Nanobody recognition of an ArnR1-like winged helix-turn-helix protein

The target was an ArnR1-like winged helix-turn-helix domain-containing protein from Methanocella, possibly represented here by a single domain.

Target sequence: MADENVEAMVGYISGNVRRKQIVEALSRGAESIEALGKLTRIPRLSLDKMMEEMAGKNIVKKEKNVYKLTEAGEQATTVLKAMR

Starting nanobody: QVQLQESGGGLVAAGGSLRLSCAASGNLSLIIKTGWYRQAPGKERELVASITLDGGTNYADSVKGRFTISRDNAKNTVYLAMASLKPEDTAVYYCAALQLILYGRRPGGYEEYNYWGQGTQVTVSS

Predicted starting complex, target first:
Amino acid sequence: MADENVEAMVGYISGNVRRKQIVEALSRGAESIEALGKLTRIPRLSLDKMMEEMAGKNIVKKEKNVYKLTEAGEQATTVLKAMR
Amino acid sequence: QVQLQESGGGLVAAGGSLRLSCAASGNLSLIIKTGWYRQAPGKERELVASITLDGGTNYADSVKGRFTISRDNAKNTVYLAMASLKPEDTAVYYCAALQLILYGRRPGGYEEYNYWGQGTQVTVSS
Repeated sequence: MADENVEAMVGYISGNVRRKQIVEALSRGAESIEALGKLTRIPRLSLDKMMEEMAGKNIVKKEKNVYKLTEAGEQATTVLKAMR
Repeated sequence: QVQLQESGGGLVAAGGSLRLSCAASGNLSLIIKTGWYRQAPGKERELVASITLDGGTNYADSVKGRFTISRDNAKNTVYLAMASLKPEDTAVYYCAALQLILYGRRPGGYEEYNYWGQGTQVTVSS
């Protein structure tokens, strides 16, 4: 179910502080790999790999050079904020 | 709808132990936080302990080191293990849960626990 997918995304994101940093940056409007790198301080090679993995899990989407949270990724981010 | 049922309360001597249980039933999707609150006569209800969907825990300073919150997902039950009980722990203990309801991309503005049990009395005699 959609809620179960969101719960799984929350677990995946919560398991790594870098994943949390990426989704926070995206939720604040960062859209380019350069902006994400500056905000997260993640080395570019690692950031590229992480963004590719998160896109494969439908947390983020990439159109040309613009990254955004998917609808499911936004829902997962909202859950993470509510858990604080 | 979520229903919460507490059990395990009772009368215990100071220094003793109790374990409270909170069994949850109904539609349990997106319960992101479960907690124990207590209210003593003449006092405000206060948070005792909470546990989040990802396993993070939080405790009131007054119970740290003595109380432990845990969860058994197979039984949909959250526990509060209480040790080294003091007369000051005497209160009605309530289980509470925060369930998010998602409206497409964003949930409604749930900031507070939205389901509560009926409470179980804990009385610690001196």

The site was largely helical. In the starting model it joined the target's D3, E7, V10 and S14 to a stretch from E74 to M83, mixing acidic and nonpolar side chains. Residues are numbered sequentially along each chain, not by an antibody scheme. All structures and effects on binding were computed, so they are plausible estimates rather than measurements. Each trial mutated the template, meaning the best nanobody so far, and was compared with it.

Trial 1. L102N, in CDR3, was predicted to bind far worse. The leucine had rested against the target's Q75, whereas the asparagine variant could not be placed reliably on the target. Although a glutamine neighbor might seem to invite an amide, the position probably needed leucine's nonpolar surface.

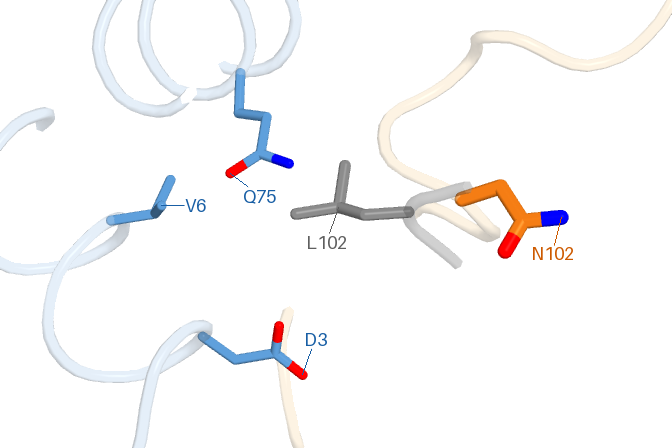
L102N beside target D3, V6 and Q75, with the old side chain gray, the new one orange and target residues blue, as in all close-ups. Here and below, any dashes link polar atoms that lie close in one sampled model; the text follows the consensus of the predictions, so the two can differ.

Trial 2. S29R and I32A, both in CDR1, were together predicted to bind far better and became the template. R29 kept serine's contact with the target's D3, bringing positive charge to an acidic patch. A32 touched only the target's A82, where isoleucine had also reached V79 and M83. Elsewhere, binder L30 gained target V6, binder K33 hydrogen-bonded to the backbone of target R84, and binder L100 gained target T78 as binder P107 lost it. A smaller residue 32 may have let the loops settle differently, but neither mutation was tested alone.

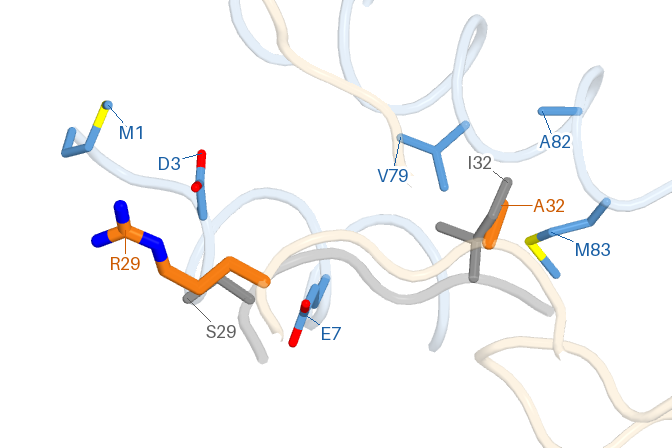
S29R and I32A with target M1, D3, E7, V79, A82 and M83.

Trial 3. L102A was predicted to be very harmful. In the new template this leucine spanned the target's V6 and Q75, while alanine made no lasting contact. Nonpolar character alone thus seemed insufficient without the length to reach them.

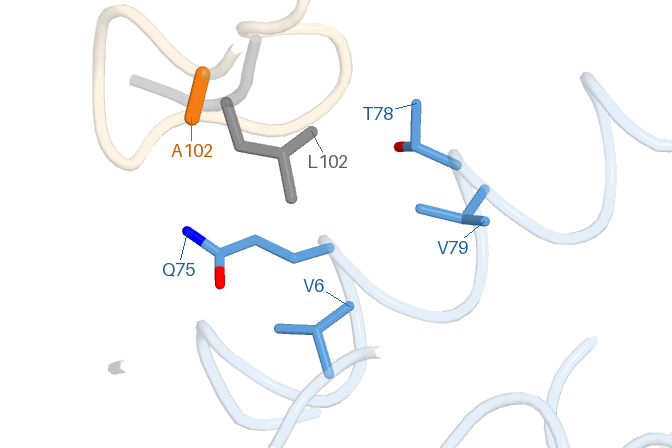
L102A with target V6, Q75, T78 and V79.

Trial 4. The CDR3 combination L102N, R105S and Y110F was predicted to bind far worse. L102 had lain against the target's V6 and Q75, R105 had grazed E71, and Y110 had rested on T78. The variant had no dependable binding mode. L102N was the likeliest cause, given trial 1, but the others could not be cleared.

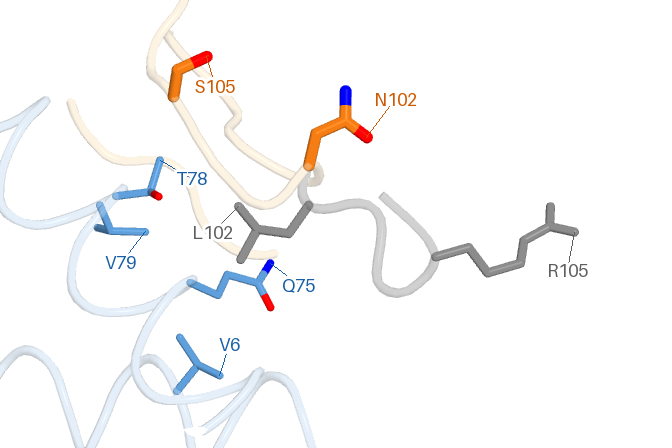
L102N and R105S with target V6, Q75, T78 and V79.

Trial 5. With A32Y, the nanobody was predicted to bind worse. Tyrosine added the target's M83 to alanine's contact with A82, but the contacts that binder L30, K33 and L100 had gained in trial 2 disappeared. The bulky ring probably held its neighbors away from the target.

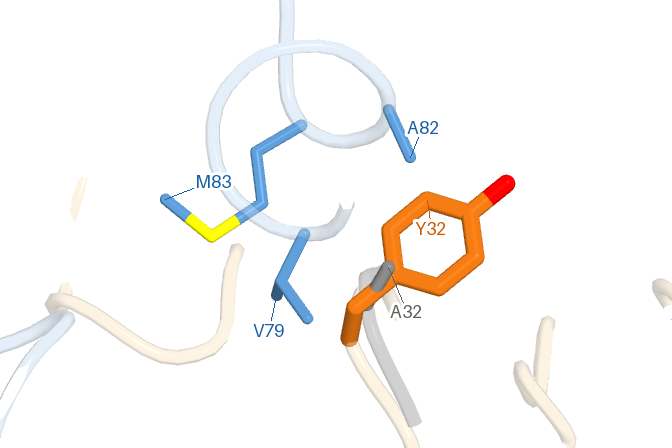
A32Y with target V79, A82 and M83.

Trial 6. R105I was predicted to be harmless, with no real gain, and was not kept. Isoleucine settled against the target's E71, which arginine had only brushed. Positive charge therefore appeared dispensable here, even though R105 had formed a salt bridge with target E74 in the starting design.

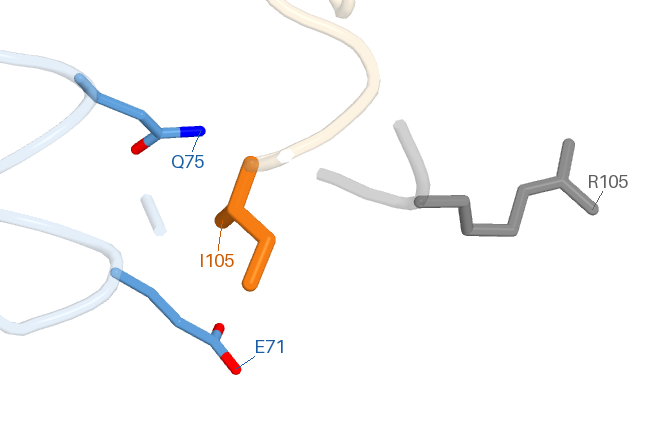
R105I with target E71 and Q75, the old binder laid onto the new pose.

Trial 7. L53K in CDR2, with G104N and R105K in CDR3, was predicted to be very harmful. L53 had covered the target's E7 and V10, while G104 had skimmed E71 and Q75, and R105 had skimmed E71. No trustworthy complex emerged. A charge beside the target's valine, or the loss of glycine's backbone freedom, might have been responsible.

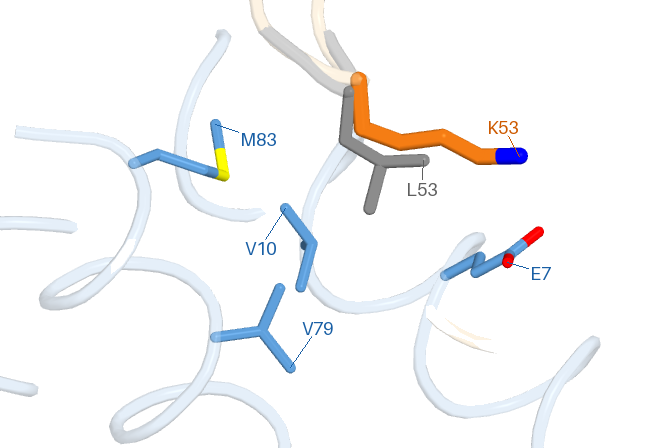
L53K with target E7, V10, V79 and M83, the variant laid onto the earlier design's pose.

Trial 8. L98K, in CDR3, was predicted to bind worse. Lysine turned a marginal contact with the target's A82 into a hydrogen bond to its backbone. However, binder L30, A32 and L53 lost their hold on target V6, A82 and V10, respectively. The polar bond apparently did not repay the lost nonpolar packing.

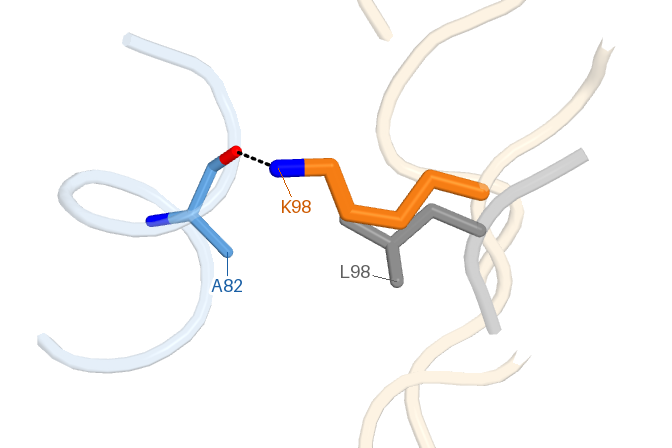
L98K beside target A82.

Trial 9. Combining A32L and K33I in CDR1 with T52S in CDR2 was predicted to be very harmful. The old residues had touched the target's A82, bonded to the R84 backbone and leaned on M83, respectively, but the variant's placement was uncertain. Isoleucine cannot donate lysine's side-chain hydrogen bond, and leucine may have crowded position 32, though neither effect was isolated.

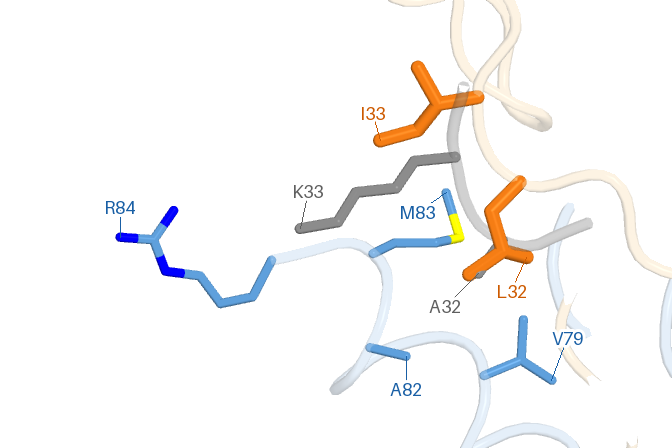
A32L and K33I with target V79, A82, M83 and R84.

Trial 10. A variant carrying L30R, A32M and L102A was predicted to bind far worse. L30 had contacted the target's D3 and V6 and made a backbone hydrogen bond to E7; A32 had met A82, and L102 had met V6 and Q75. No convincing arrangement replaced these contacts. L102A had been very damaging alone, so little could be inferred about its companions.

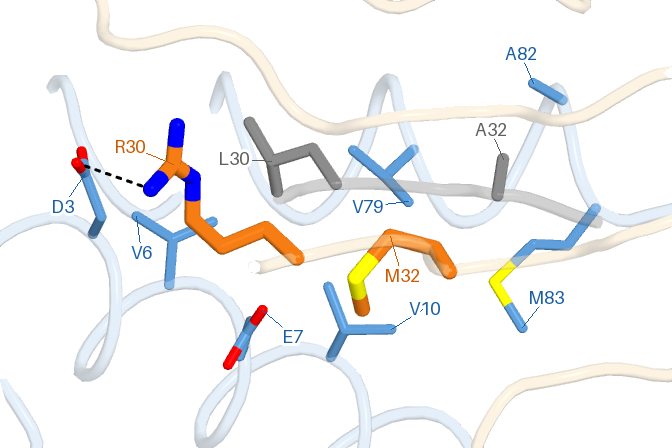
L30R and A32M with target D3, V6, E7, V10, V79, A82 and M83.

Trial 11. R105P was predicted to be helpful and joined the template. Proline sat against the target's E71 more fully than arginine had. Since isoleucine had made that contact without benefit, the gain may have come from proline's ring restraining CDR3 in a suitable shape.

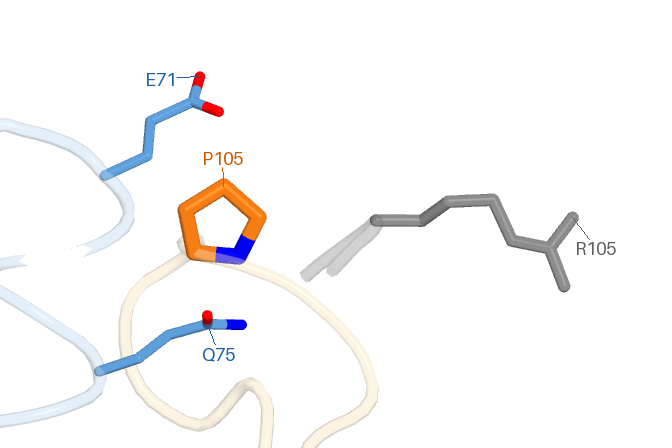
R105P with target E71 and Q75, the old binder laid onto the new pose.

Trial 12. The L53M variant was predicted to bind worse. Methionine retained leucine's contacts with the target's E7, V10 and M83 and also reached V79. Binder L102 gained target T78, but binder L30 no longer packed against target E7, nor binder P105 against target E71. The longer side chain may have shifted the other loops unfavorably in this setting.

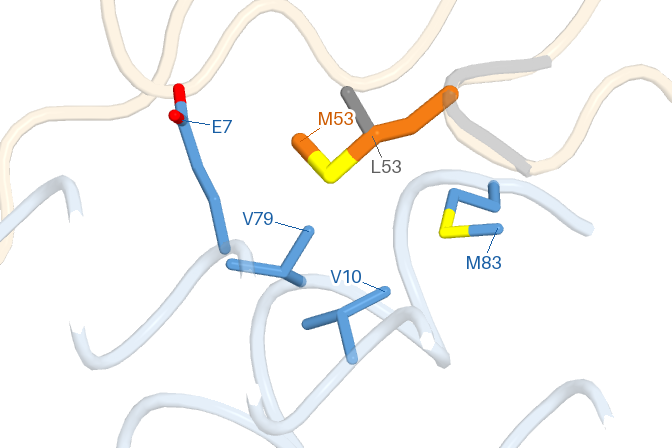
L53M with target E7, V10, V79 and M83.

Trial 13. T52S and L53M, together with Y113K in CDR3, were predicted to bind better, and all were carried forward. S52 kept threonine's contact with the target's M83, M53 again added V79, and binder A32 now touched target M83 too. Residue 113 had no persistent target contact before or after. Because L53M alone had been unfavorable, the gain depended on one or both companions. Removing threonine's methyl group may have made room for methionine, but an indirect effect of K113 remained possible.

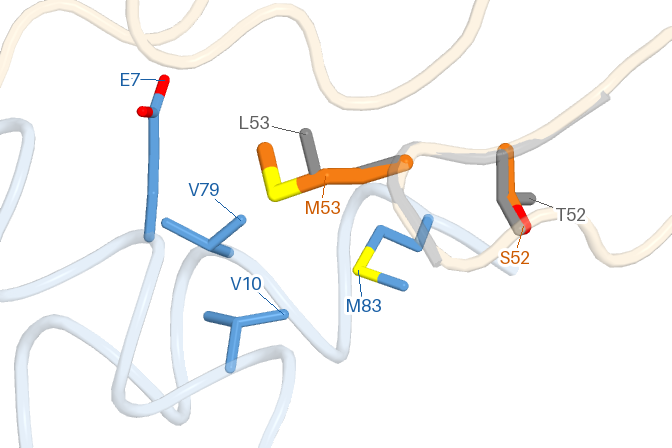
L53M and T52S with target E7, V10, V79 and M83.

Trial 14. L30K, A32Y and G104H were jointly predicted to be very harmful. L30 had engaged the target's D3, V6 and E7, A32 had fitted against A82 and M83, and G104 had lightly touched Q75. The model could not settle on a complex. Tyrosine at 32 had already been unfavorable, and the added charge at 30 or bulk at 104 may have compounded this.

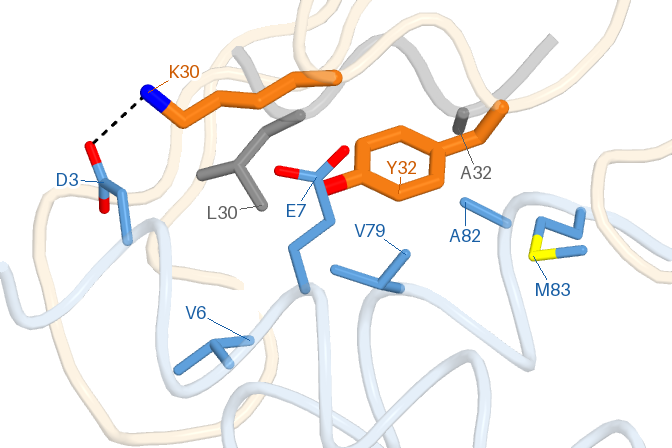
L30K and A32Y with target D3, V6, E7, V79, A82 and M83.

Trial 15. T34Q in CDR1, paired with G56S in CDR2, was predicted to bind far worse. Neither original residue had steadily touched the target, yet the variant lacked a reliable orientation. The contacts did not explain this, although altered loop structure could have.

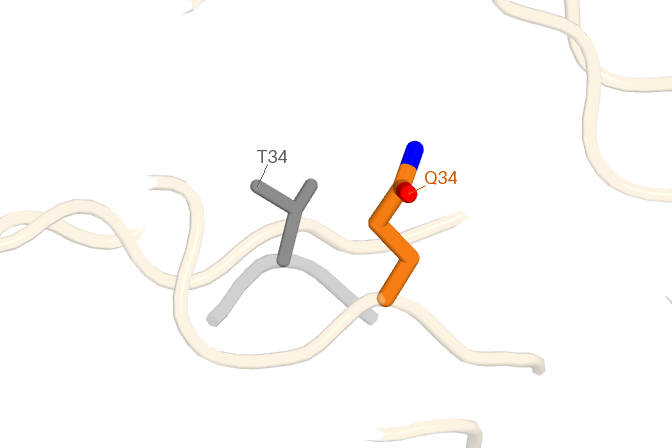
T34Q, with no target residue close enough to be drawn.

Trial 16. L30K alone was predicted to be very harmful. Lysine preserved the contact with the target's D3 and the backbone hydrogen bond to E7, and even formed a salt bridge with D3, but it gave up V6. An ion pair, competing with water, was probably a poor substitute for leucine's fit against that valine.

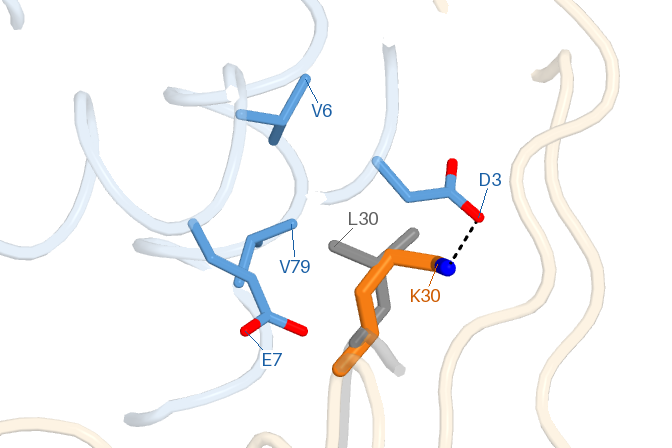
L30K with target D3, V6, E7 and V79.

Trial 17. T34Q, with N114Q in CDR3, was predicted to bind far worse. Again, neither original residue had a stable target contact, and no credible complex was found. T34Q was shared with trial 15, suggesting that threonine supported the nanobody's own structure, but it was never tested alone.

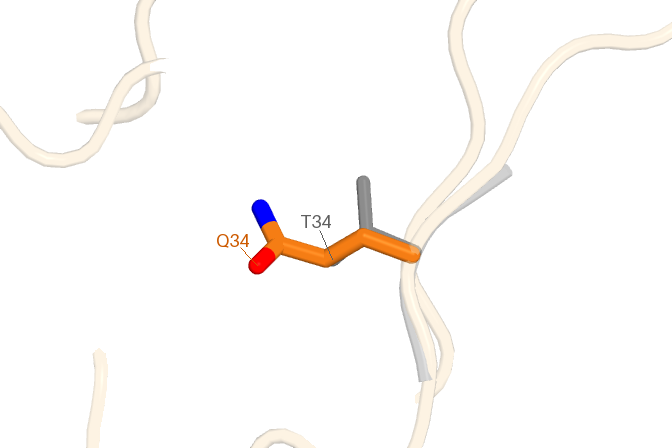
T34Q with no target residue near enough to draw, the variant laid onto the earlier design's pose.

The best design overall came from trial 13 and carried S29R, I32A, T52S, L53M, R105P and Y113K. It was predicted to bind far better than the starting nanobody, with a confidently modelled interface.

Final nanobody: QVQLQESGGGLVAAGGSLRLSCAASGNLRLIAKTGWYRQAPGKERELVASISMDGGTNYADSVKGRFTISRDNAKNTVYLAMASLKPEDTAVYYCAALQLILYGPRPGGYEEKNYWGQGTQVTVSS

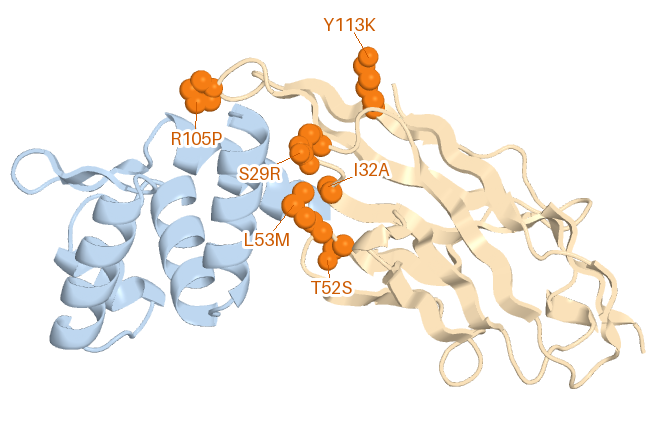
The whole final complex, with the target pale blue, the binder pale orange and side chains that differ from the start shown as orange spheres.

For this target, the predictions favored a closely fitted nonpolar center. Binder L30 and L102 both met target V6 and were best kept as leucines. Binder L100 covered target T78, V79 and A82, and a small alanine at binder position 32 suited target A82 and M83. Binder position 53 offered a nonpolar side chain to target V10 and M83, with methionine favored only alongside S52 and K113. Proline was preferred at binder position 105, beside target E71, and binder Y110 rested on target T78.

Polar contacts completed the final model: binder R29 formed a salt bridge with target E4, binder K33 hydrogen-bonded to the target's R84 backbone, and binder D54 to target S14. Their separate contributions were not tested. The predictions argued against shortening L102 or making it polar, placing a bulky ring at binder position 32, and trading L30 or L98 for lysine to gain a polar bond. Less certainly, they also disfavored glutamine at binder position 34.